# Reading a minibinder's interface with a phage protein

A phenylalanine sits in a glycine-rich loop of the target, a phage protein, beside helices bearing tyrosines and charged side chains. A helical minibinder of 63 residues is modelled against this surface.

Target sequence: MQLKLQNKDLLTIKCVLEKLHIQNMKINRGRVKFYKHILTKVEEYYQDEQEILKKVAIINDGGSFATDENGNIQLQDGESYENVNHQLNELAQEKAVFHAGEYEEQYKTFFVWLTECEEDLTMDESILVDELLEQFEKQISEEEK

Starting binder: SKLERAREEFERLVEEAKEAGLPEAEVAKRLKNLALALYAEFGDSKVYDIAFRVMKKLERSLQ

The two are predicted to dock like this:
Amino acid sequence: MQLKLQNKDLLTIKCVLEKLHIQNMKINRGRVKFYKHILTKVEEYYQDEQEILKKVAIINDGGSFATDENGNIQLQDGESYENVNHQLNELAQEKAVFHAGEYEEQYKTFFVWLTECEEDLTMDESILVDELLEQFEKQISEEEK
Amino acid sequence: SKLERAREEFERLVEEAKEAGLPEAEVAKRLKNLALALYAEFGDSKVYDIAFRVMKKLERSLQ
């Protein structure tokens, strides 16, 4: 099983997973495995953002990025805000890919539960969860045939 | 702790932005930039979790 999310959506899904109420430990193991994969991808995303900015931003003696009076990150001479924002936006839209691998059964058990979940989700959360469920359902449909 | 100081900085940013009448999109931009700077300094991705939660709290208070 393979699932995909844009990097910009990782934190929202992380928060959805944290608020789910699951008492069944077989189901909860799937949530935990997916959550750990989410954490890994979140760290990778933030490190990649830092690598982009470290090349172009003015860096203070303490290692932080210099900012102006309006909170904008200050760039080195010759650097373009338009180009930096383009790179950051491309990174934000890149897909993080989740392979269930040896946890295939745990993922299936959790995502089946998620299709019938009654948790109170915002519209933004619901859209992202639905996108994941569509990917899951497509793969389950193929497997049953 | 560094994370508690980060929370205080995010909350102060939101308070000052509300007093200045800044639009929500500008507040979100400034929160993200502060999180980027603090992550560069601390190396702890939890600063992003804190910024996200502060922003969600603001969004709810504006309903």

All structures and outcomes here come from computed predictions, not measurements. Each step makes swaps in the binder and compares the result with the reference, the best design so far.

## Step 1: N33H/A37Y/Y39K

Problem: Does N33H/A37Y/Y39K increase predicted binding, decrease it or leave it unchanged?

Solution: It decreases sharply, and the start remains the reference. These helix 2 positions all face the target: N33 hydrogen-bonds to target G71's backbone, A37 grazes target F65, and Y39 lies against target Y46 and Q50. The variant has no reliable placement, so no single swap can be blamed.

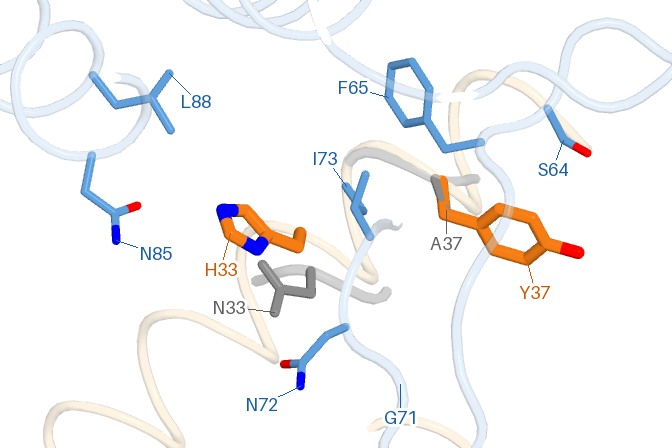
N33H and A37Y near target F65, G71 and I73, with old side chains gray, new ones orange and target residues blue. Dashes in these pictures mark polar contacts in a single prediction; the description keeps to bonds found in a majority of the models.

## Step 2: A37S

Problem: Does the A37S variant hold the modelled target more tightly?

Solution: Seemingly yes. Alanine only brushes target S64 and F65, whereas serine rests against F65 and hydrogen-bonds to its backbone. A small hydroxyl probably suits this close approach to the loop. S37 joins the reference.

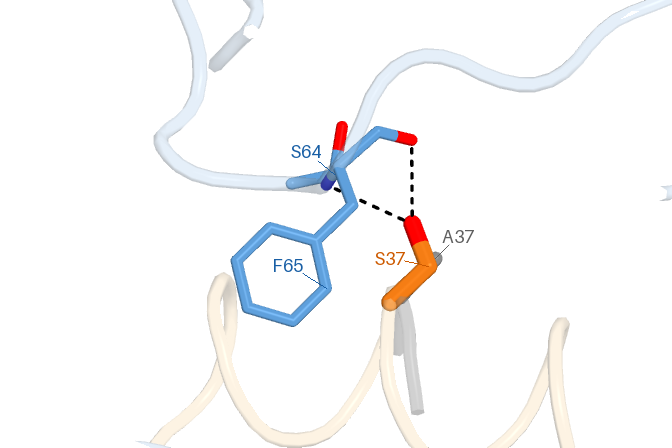
A37S beside target S64 and F65.

## Step 3: Y39F/A40I/Y48F

Problem: Will Y39F/A40I/Y48F let the binder engage more strongly?

Solution: No, far less strongly by prediction, and the swaps are dropped. Binder Y39 loses the hydroxyl that bonds to target E43 in this reference, position 40 grows beside target F65, and Y48 loses its hydroxyl near target Y46. With the pose uncertain, their effects cannot be separated.

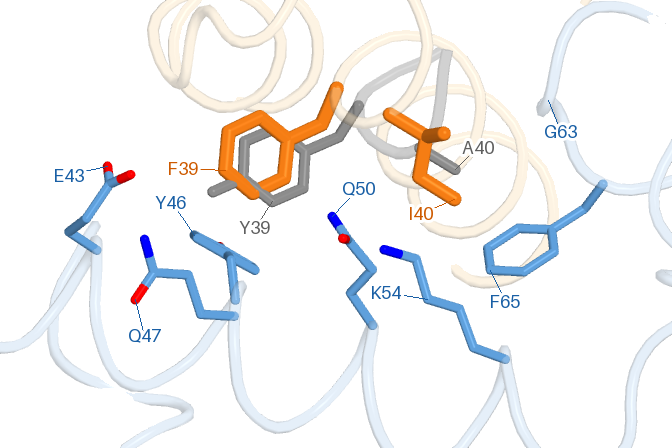
Y39F and A40I near target E43, Y46, Q50 and F65.

## Step 4: A17L

Problem: Should I expect A17L to leave binding intact, or change it?

Solution: Expect a change for the worse, so A17 stays. Neither side chain at this helix 1 position keeps contact with the target, leaving the loss unexplained.

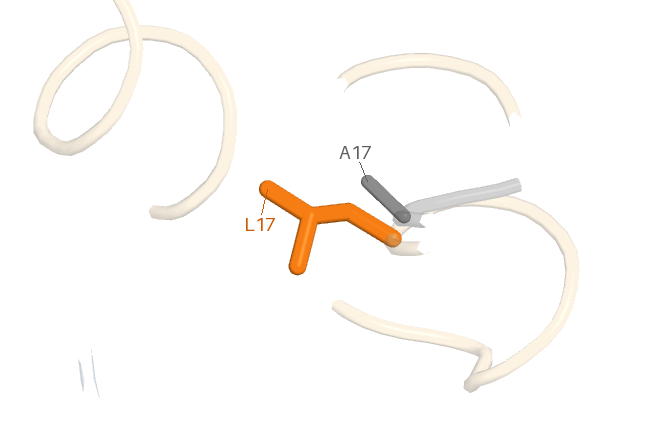
A17L, with no target residue close enough to draw.

## Step 5: E41N

Problem: How does E41N affect recognition of the target?

Solution: Predicted recognition suffers badly, and E41 stays. Both residues touch target S64 from helix 2, so the contacts offer no explanation. Glutamate's length or charge may matter.

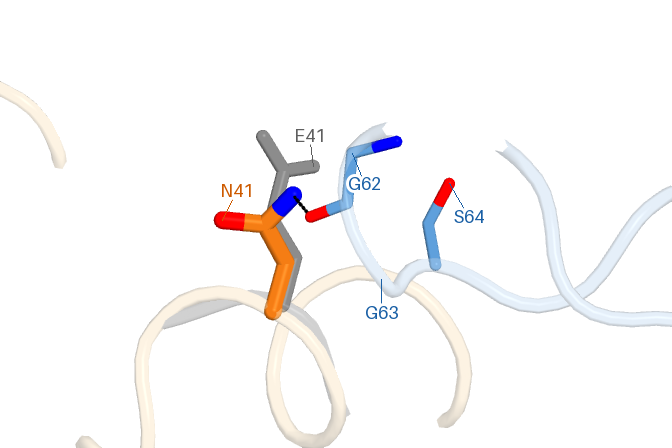
E41N beside target G62, G63 and S64.

## Step 6: S37A/D49P/F52M

Problem: After S37A/D49P/F52M, how well does this binder bind?

Solution: Much less well, the model predicts, so the reference stands. The swaps remove S37's hydroxyl, D49's charge opposite target K14, and F52's ring against target L11 and C15. Proline could also distort helix 3, but no dependable pose emerges to show it.

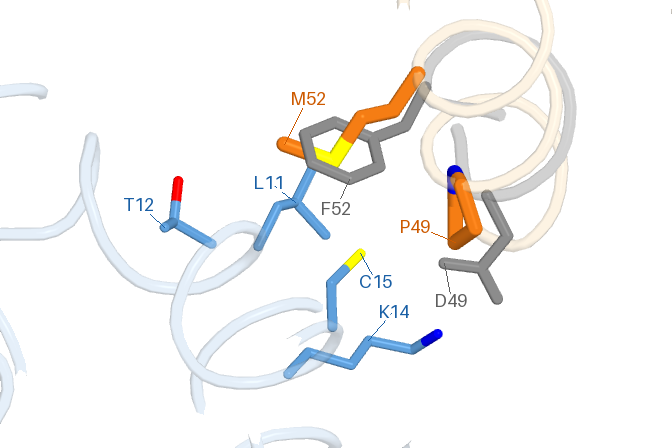
F52M and D49P near target L11, K14 and C15.

## Step 7: Y39V

Problem: Is predicted binding raised, lowered or unchanged by Y39V?

Solution: Lowered, and Y39 stays. Valine still touches target Q50 but loses the contact with target Y46 and the hydrogen bond to target E43. It is probably too short to span this helix face.

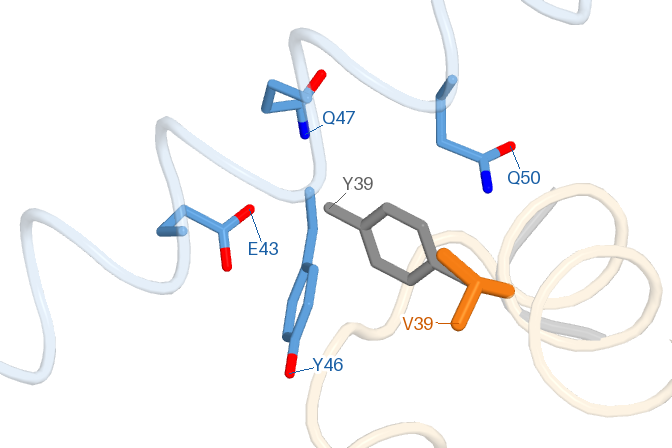
Y39V facing target E43, Y46, Q47 and Q50.

## Step 8: L36R

Problem: Does the L36R variant grip more tightly?

Solution: Seemingly yes, in the model, and R36 enters the reference. Arginine keeps leucine's contacts with target E49, L53, F65 and I73, its long stem plausibly standing in for the hydrophobic side chain. Its tip adds a salt bridge to E49, which gains a hydrogen bond from binder Y48 and loses its bridge to binder K32.

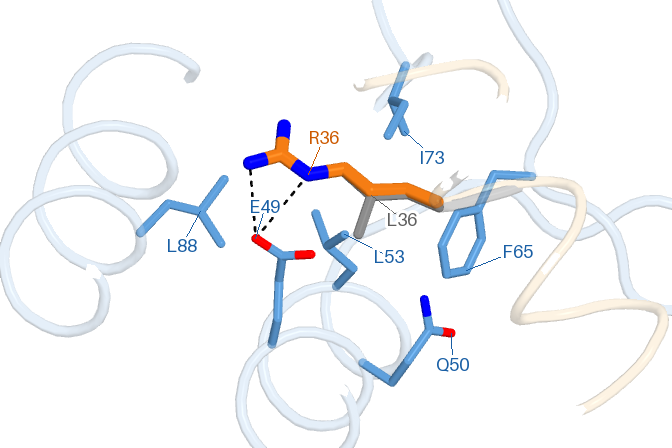
L36R among target E49, L53, F65 and I73.

## Step 9: R36T/Y48F/F52L

Problem: Will R36T/Y48F/F52L strengthen engagement with the target?

Solution: Yes, by prediction, and all three carry forward. T36 keeps target F65 and I73 but gives up E49 and L53. F48 stays against target Y46, while L52 retains only target L11. Binder K32 regains target E49, and binder R30 and E41 touch more of the loop, although binder R53 loses its bridge to target E18. The smaller side chains may let the binder settle differently.

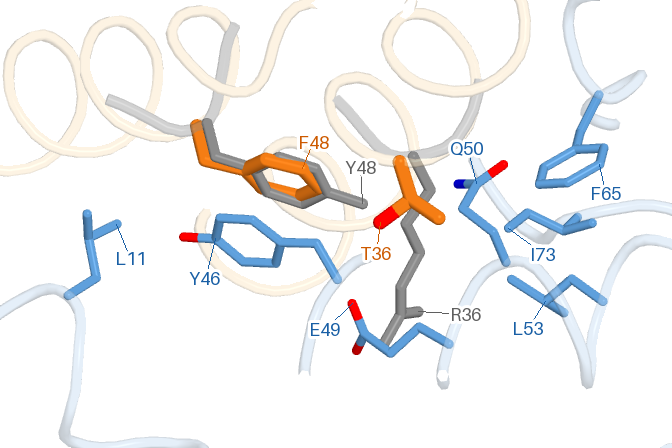
R36T and Y48F near target Y46, E49, F65 and I73.

## Step 10: A17L

Problem: On this reference, should I expect A17L to alter binding?

Solution: Expect it to weaken again, so A17 remains. There is still no lasting target contact; leucine might instead disturb the binder's own packing.

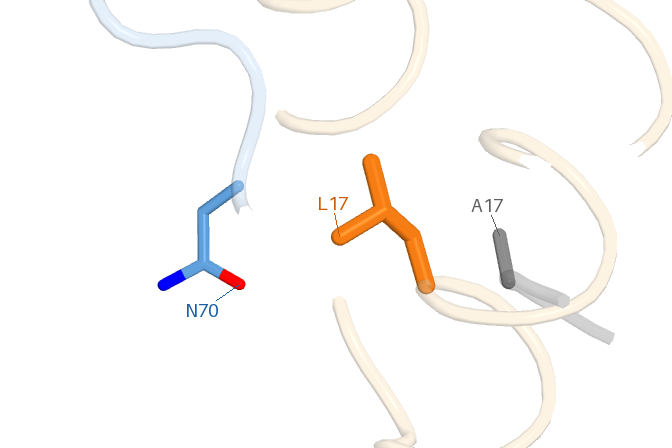
A17L, with target N70 nearby.

## Step 11: T36R/F48Y/L58Y

Problem: What does T36R/F48Y/L58Y do to recognition?

Solution: Predicted recognition looks essentially the same, and the reference holds. R36 and Y48 both bond to target E49 while binder K32 lets go, possibly an even trade. Position 58, in helix 3, has no regular target partner either way.

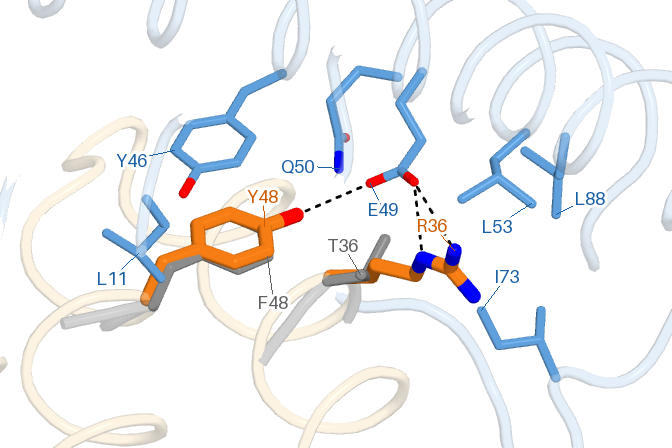
T36R and F48Y around target Y46, E49 and L53.

## Step 12: E16H/T36R/F48Y

Problem: After E16H/T36R/F48Y, how well does the binder bind?

Solution: Probably about as well, the model suggests, so nothing is adopted. R36 and Y48 again replace binder K32 at target E49, and position 16 stays clear of the interface. Either arrangement around E49 appears workable.

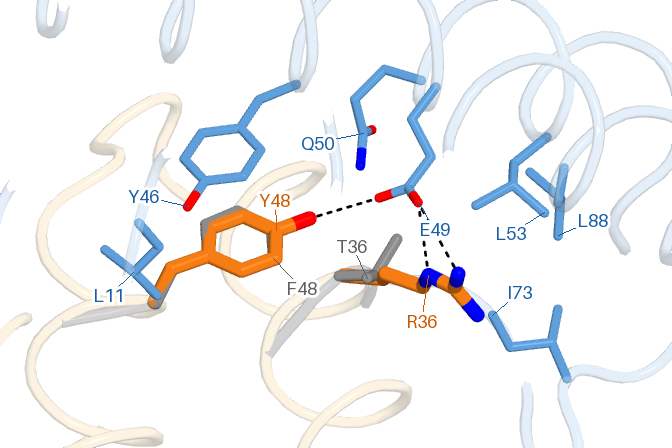
T36R and F48Y near target E49, Q50 and I73.

## Step 13: R30H

Problem: Classify predicted binding after R30H as increased, decreased or unchanged.

Solution: Greatly decreased, so R30 stays. From helix 2, arginine hydrogen-bonds to target N70's backbone and lies along N70 and G71. Histidine yields no trustworthy pose, perhaps because it lacks that reach.

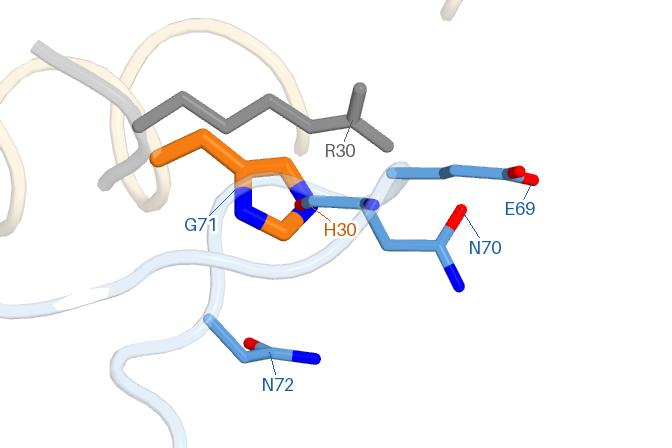
R30H laid onto the reference pose beside target N70 and G71.

## Step 14: F48Y

Problem: Does the F48Y variant hold on more tightly?

Solution: Seemingly not; its modelled grip stays similar, and F48 is kept. Both rings meet target Y46, and binder K32 gains a hydrogen bond to target Y45. The hydroxyl itself appears dispensable.

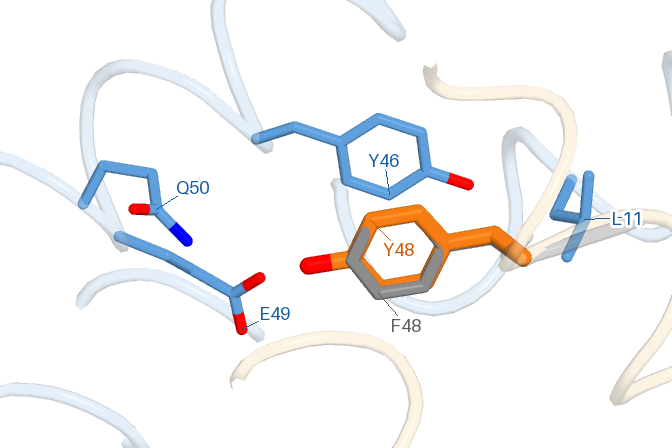
F48Y beside target Y46 and E49.

## Step 15: R30S/S37N/E41T

Problem: Will R30S/S37N/E41T make engagement stronger?

Solution: No, predicted engagement is far weaker, and the swaps are discarded. They alter three contacts with the target's loop, at N70, F65 and G62 to S64. No convincing complex forms, and each swap's share is unknown.

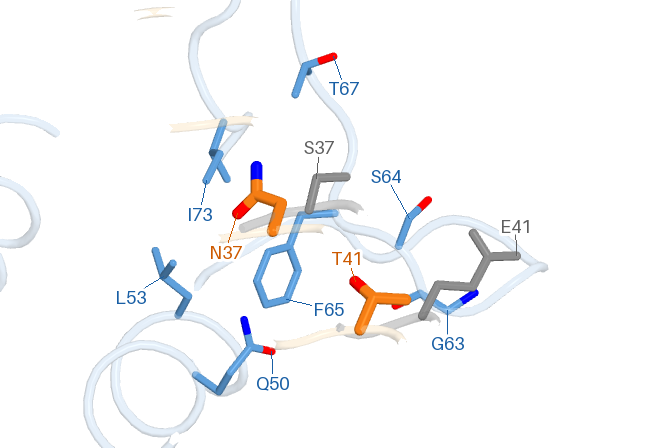
S37N and E41T laid onto the reference pose near target G63, S64 and F65.

## Step 16: K57A

Problem: Should I expect K57A to change binding?

Solution: Expect it to stay intact, with the reference unchanged. Neither side chain at this helix 3 position maintains a target contact, which may explain the tolerance.

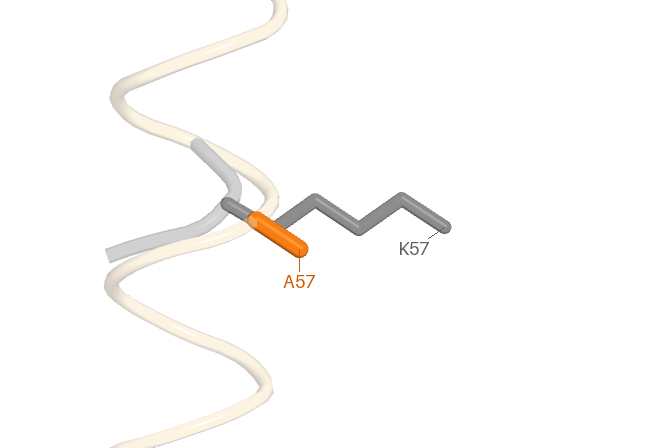
K57A, with no target residue in drawing range.

## Step 17: K32L/F48R/L52R

Problem: How is recognition affected by K32L/F48R/L52R?

Solution: It suffers heavily in the prediction, and the reference stands. The swaps remove the charge paired with target E49 and put charges where hydrophobic side chains meet target Y46 and L11. Any could hurt, and the pose is too uncertain to say which.

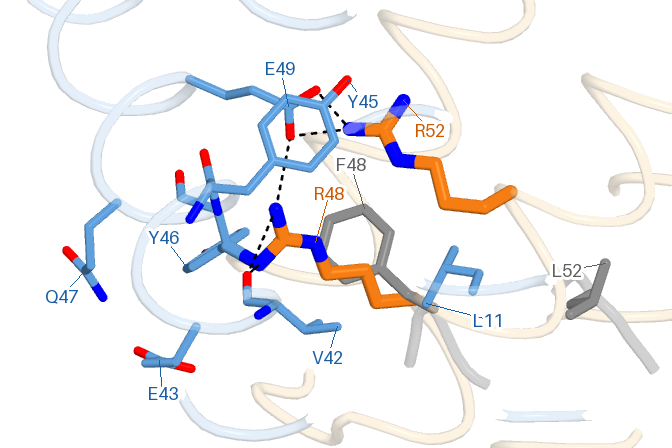
F48R and L52R near target L11, Y46 and E49.

## Step 18: E26D/E41D/F48R

Problem: After E26D/E41D/F48R, how well does the binder bind?

Solution: Probably far less well, according to the model, and none is kept. Binder E26, which skims target N70, and E41, against target G62 to S64, both shorten, while F48's ring disappears. Without a settled pose, the cause stays open.

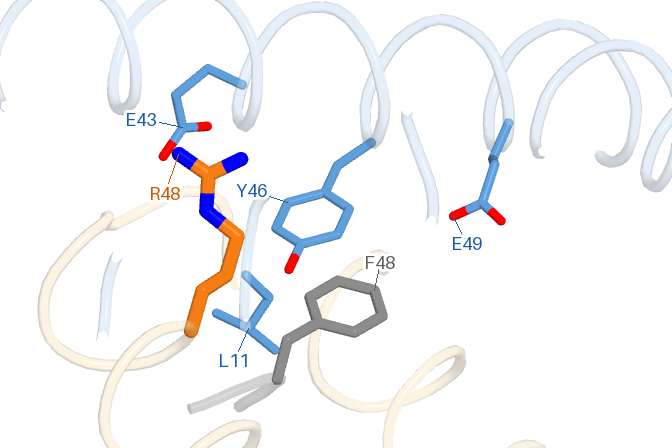
F48R laid onto the reference pose near target Y46 and E49.

## Step 19: E19K

Problem: Does E19K raise, lower or preserve predicted binding?

Solution: It preserves it, and the reference stays. This charge reversal in helix 1 makes no stable target contact. Binder E59 is no longer close to like-charged target D124, without evident benefit.

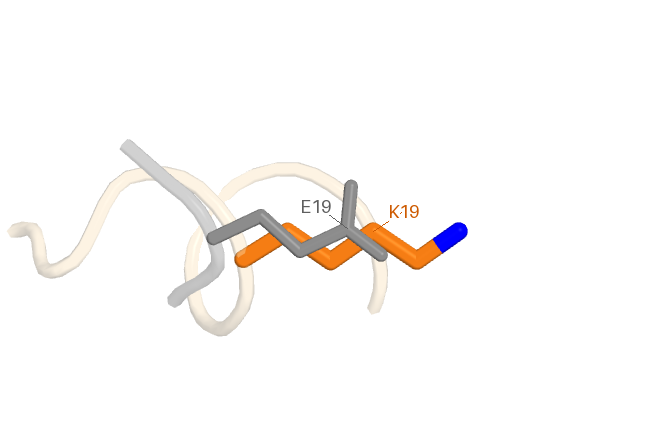
E19K, with no target residue near enough to show.

## What this target wants

The best design comes from step 9. It carries L36T/A37S/Y48F/F52L relative to the start and is predicted to bind far better, with a confidently modelled interface.

Final binder: SKLERAREEFERLVEEAKEAGLPEAEVAKRLKNLATSLYAEFGDSKVFDIALRVMKKLERSLQ

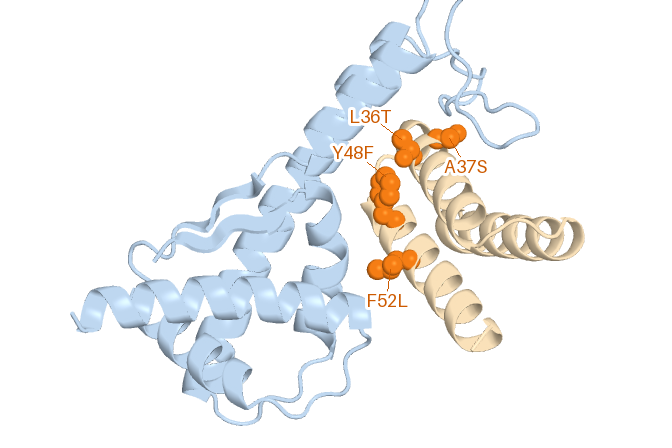
The final complex, target pale blue and binder pale orange, with side chains that differ from the start as orange spheres.

Along binder helix 2, the predictions favor polar side chains fitted to the target's loop: long R30 reaching target N70, small S37 bonding to target F65's backbone, and E41 beside target S64. Binder N33 and A40 also line this loop, though neither is tested alone. Position 36 accepts threonine or arginine against target F65 and I73, with binder K32 or R36 supplying a positive partner for target E49. At 39, tyrosine is favored for spanning target Y46 and Q50.

On helix 3, the favored designs have an aromatic ring at 48 against target Y46, leucine at 52 against target L11, and D49 paired with target K14, although the last two are never varied alone.

The predictions argue against histidine at 30, valine at 39, asparagine at 41 and leucine at 17. Proline at 49 and arginine at 48 or 52 also deserve caution, though they appear only alongside other swaps.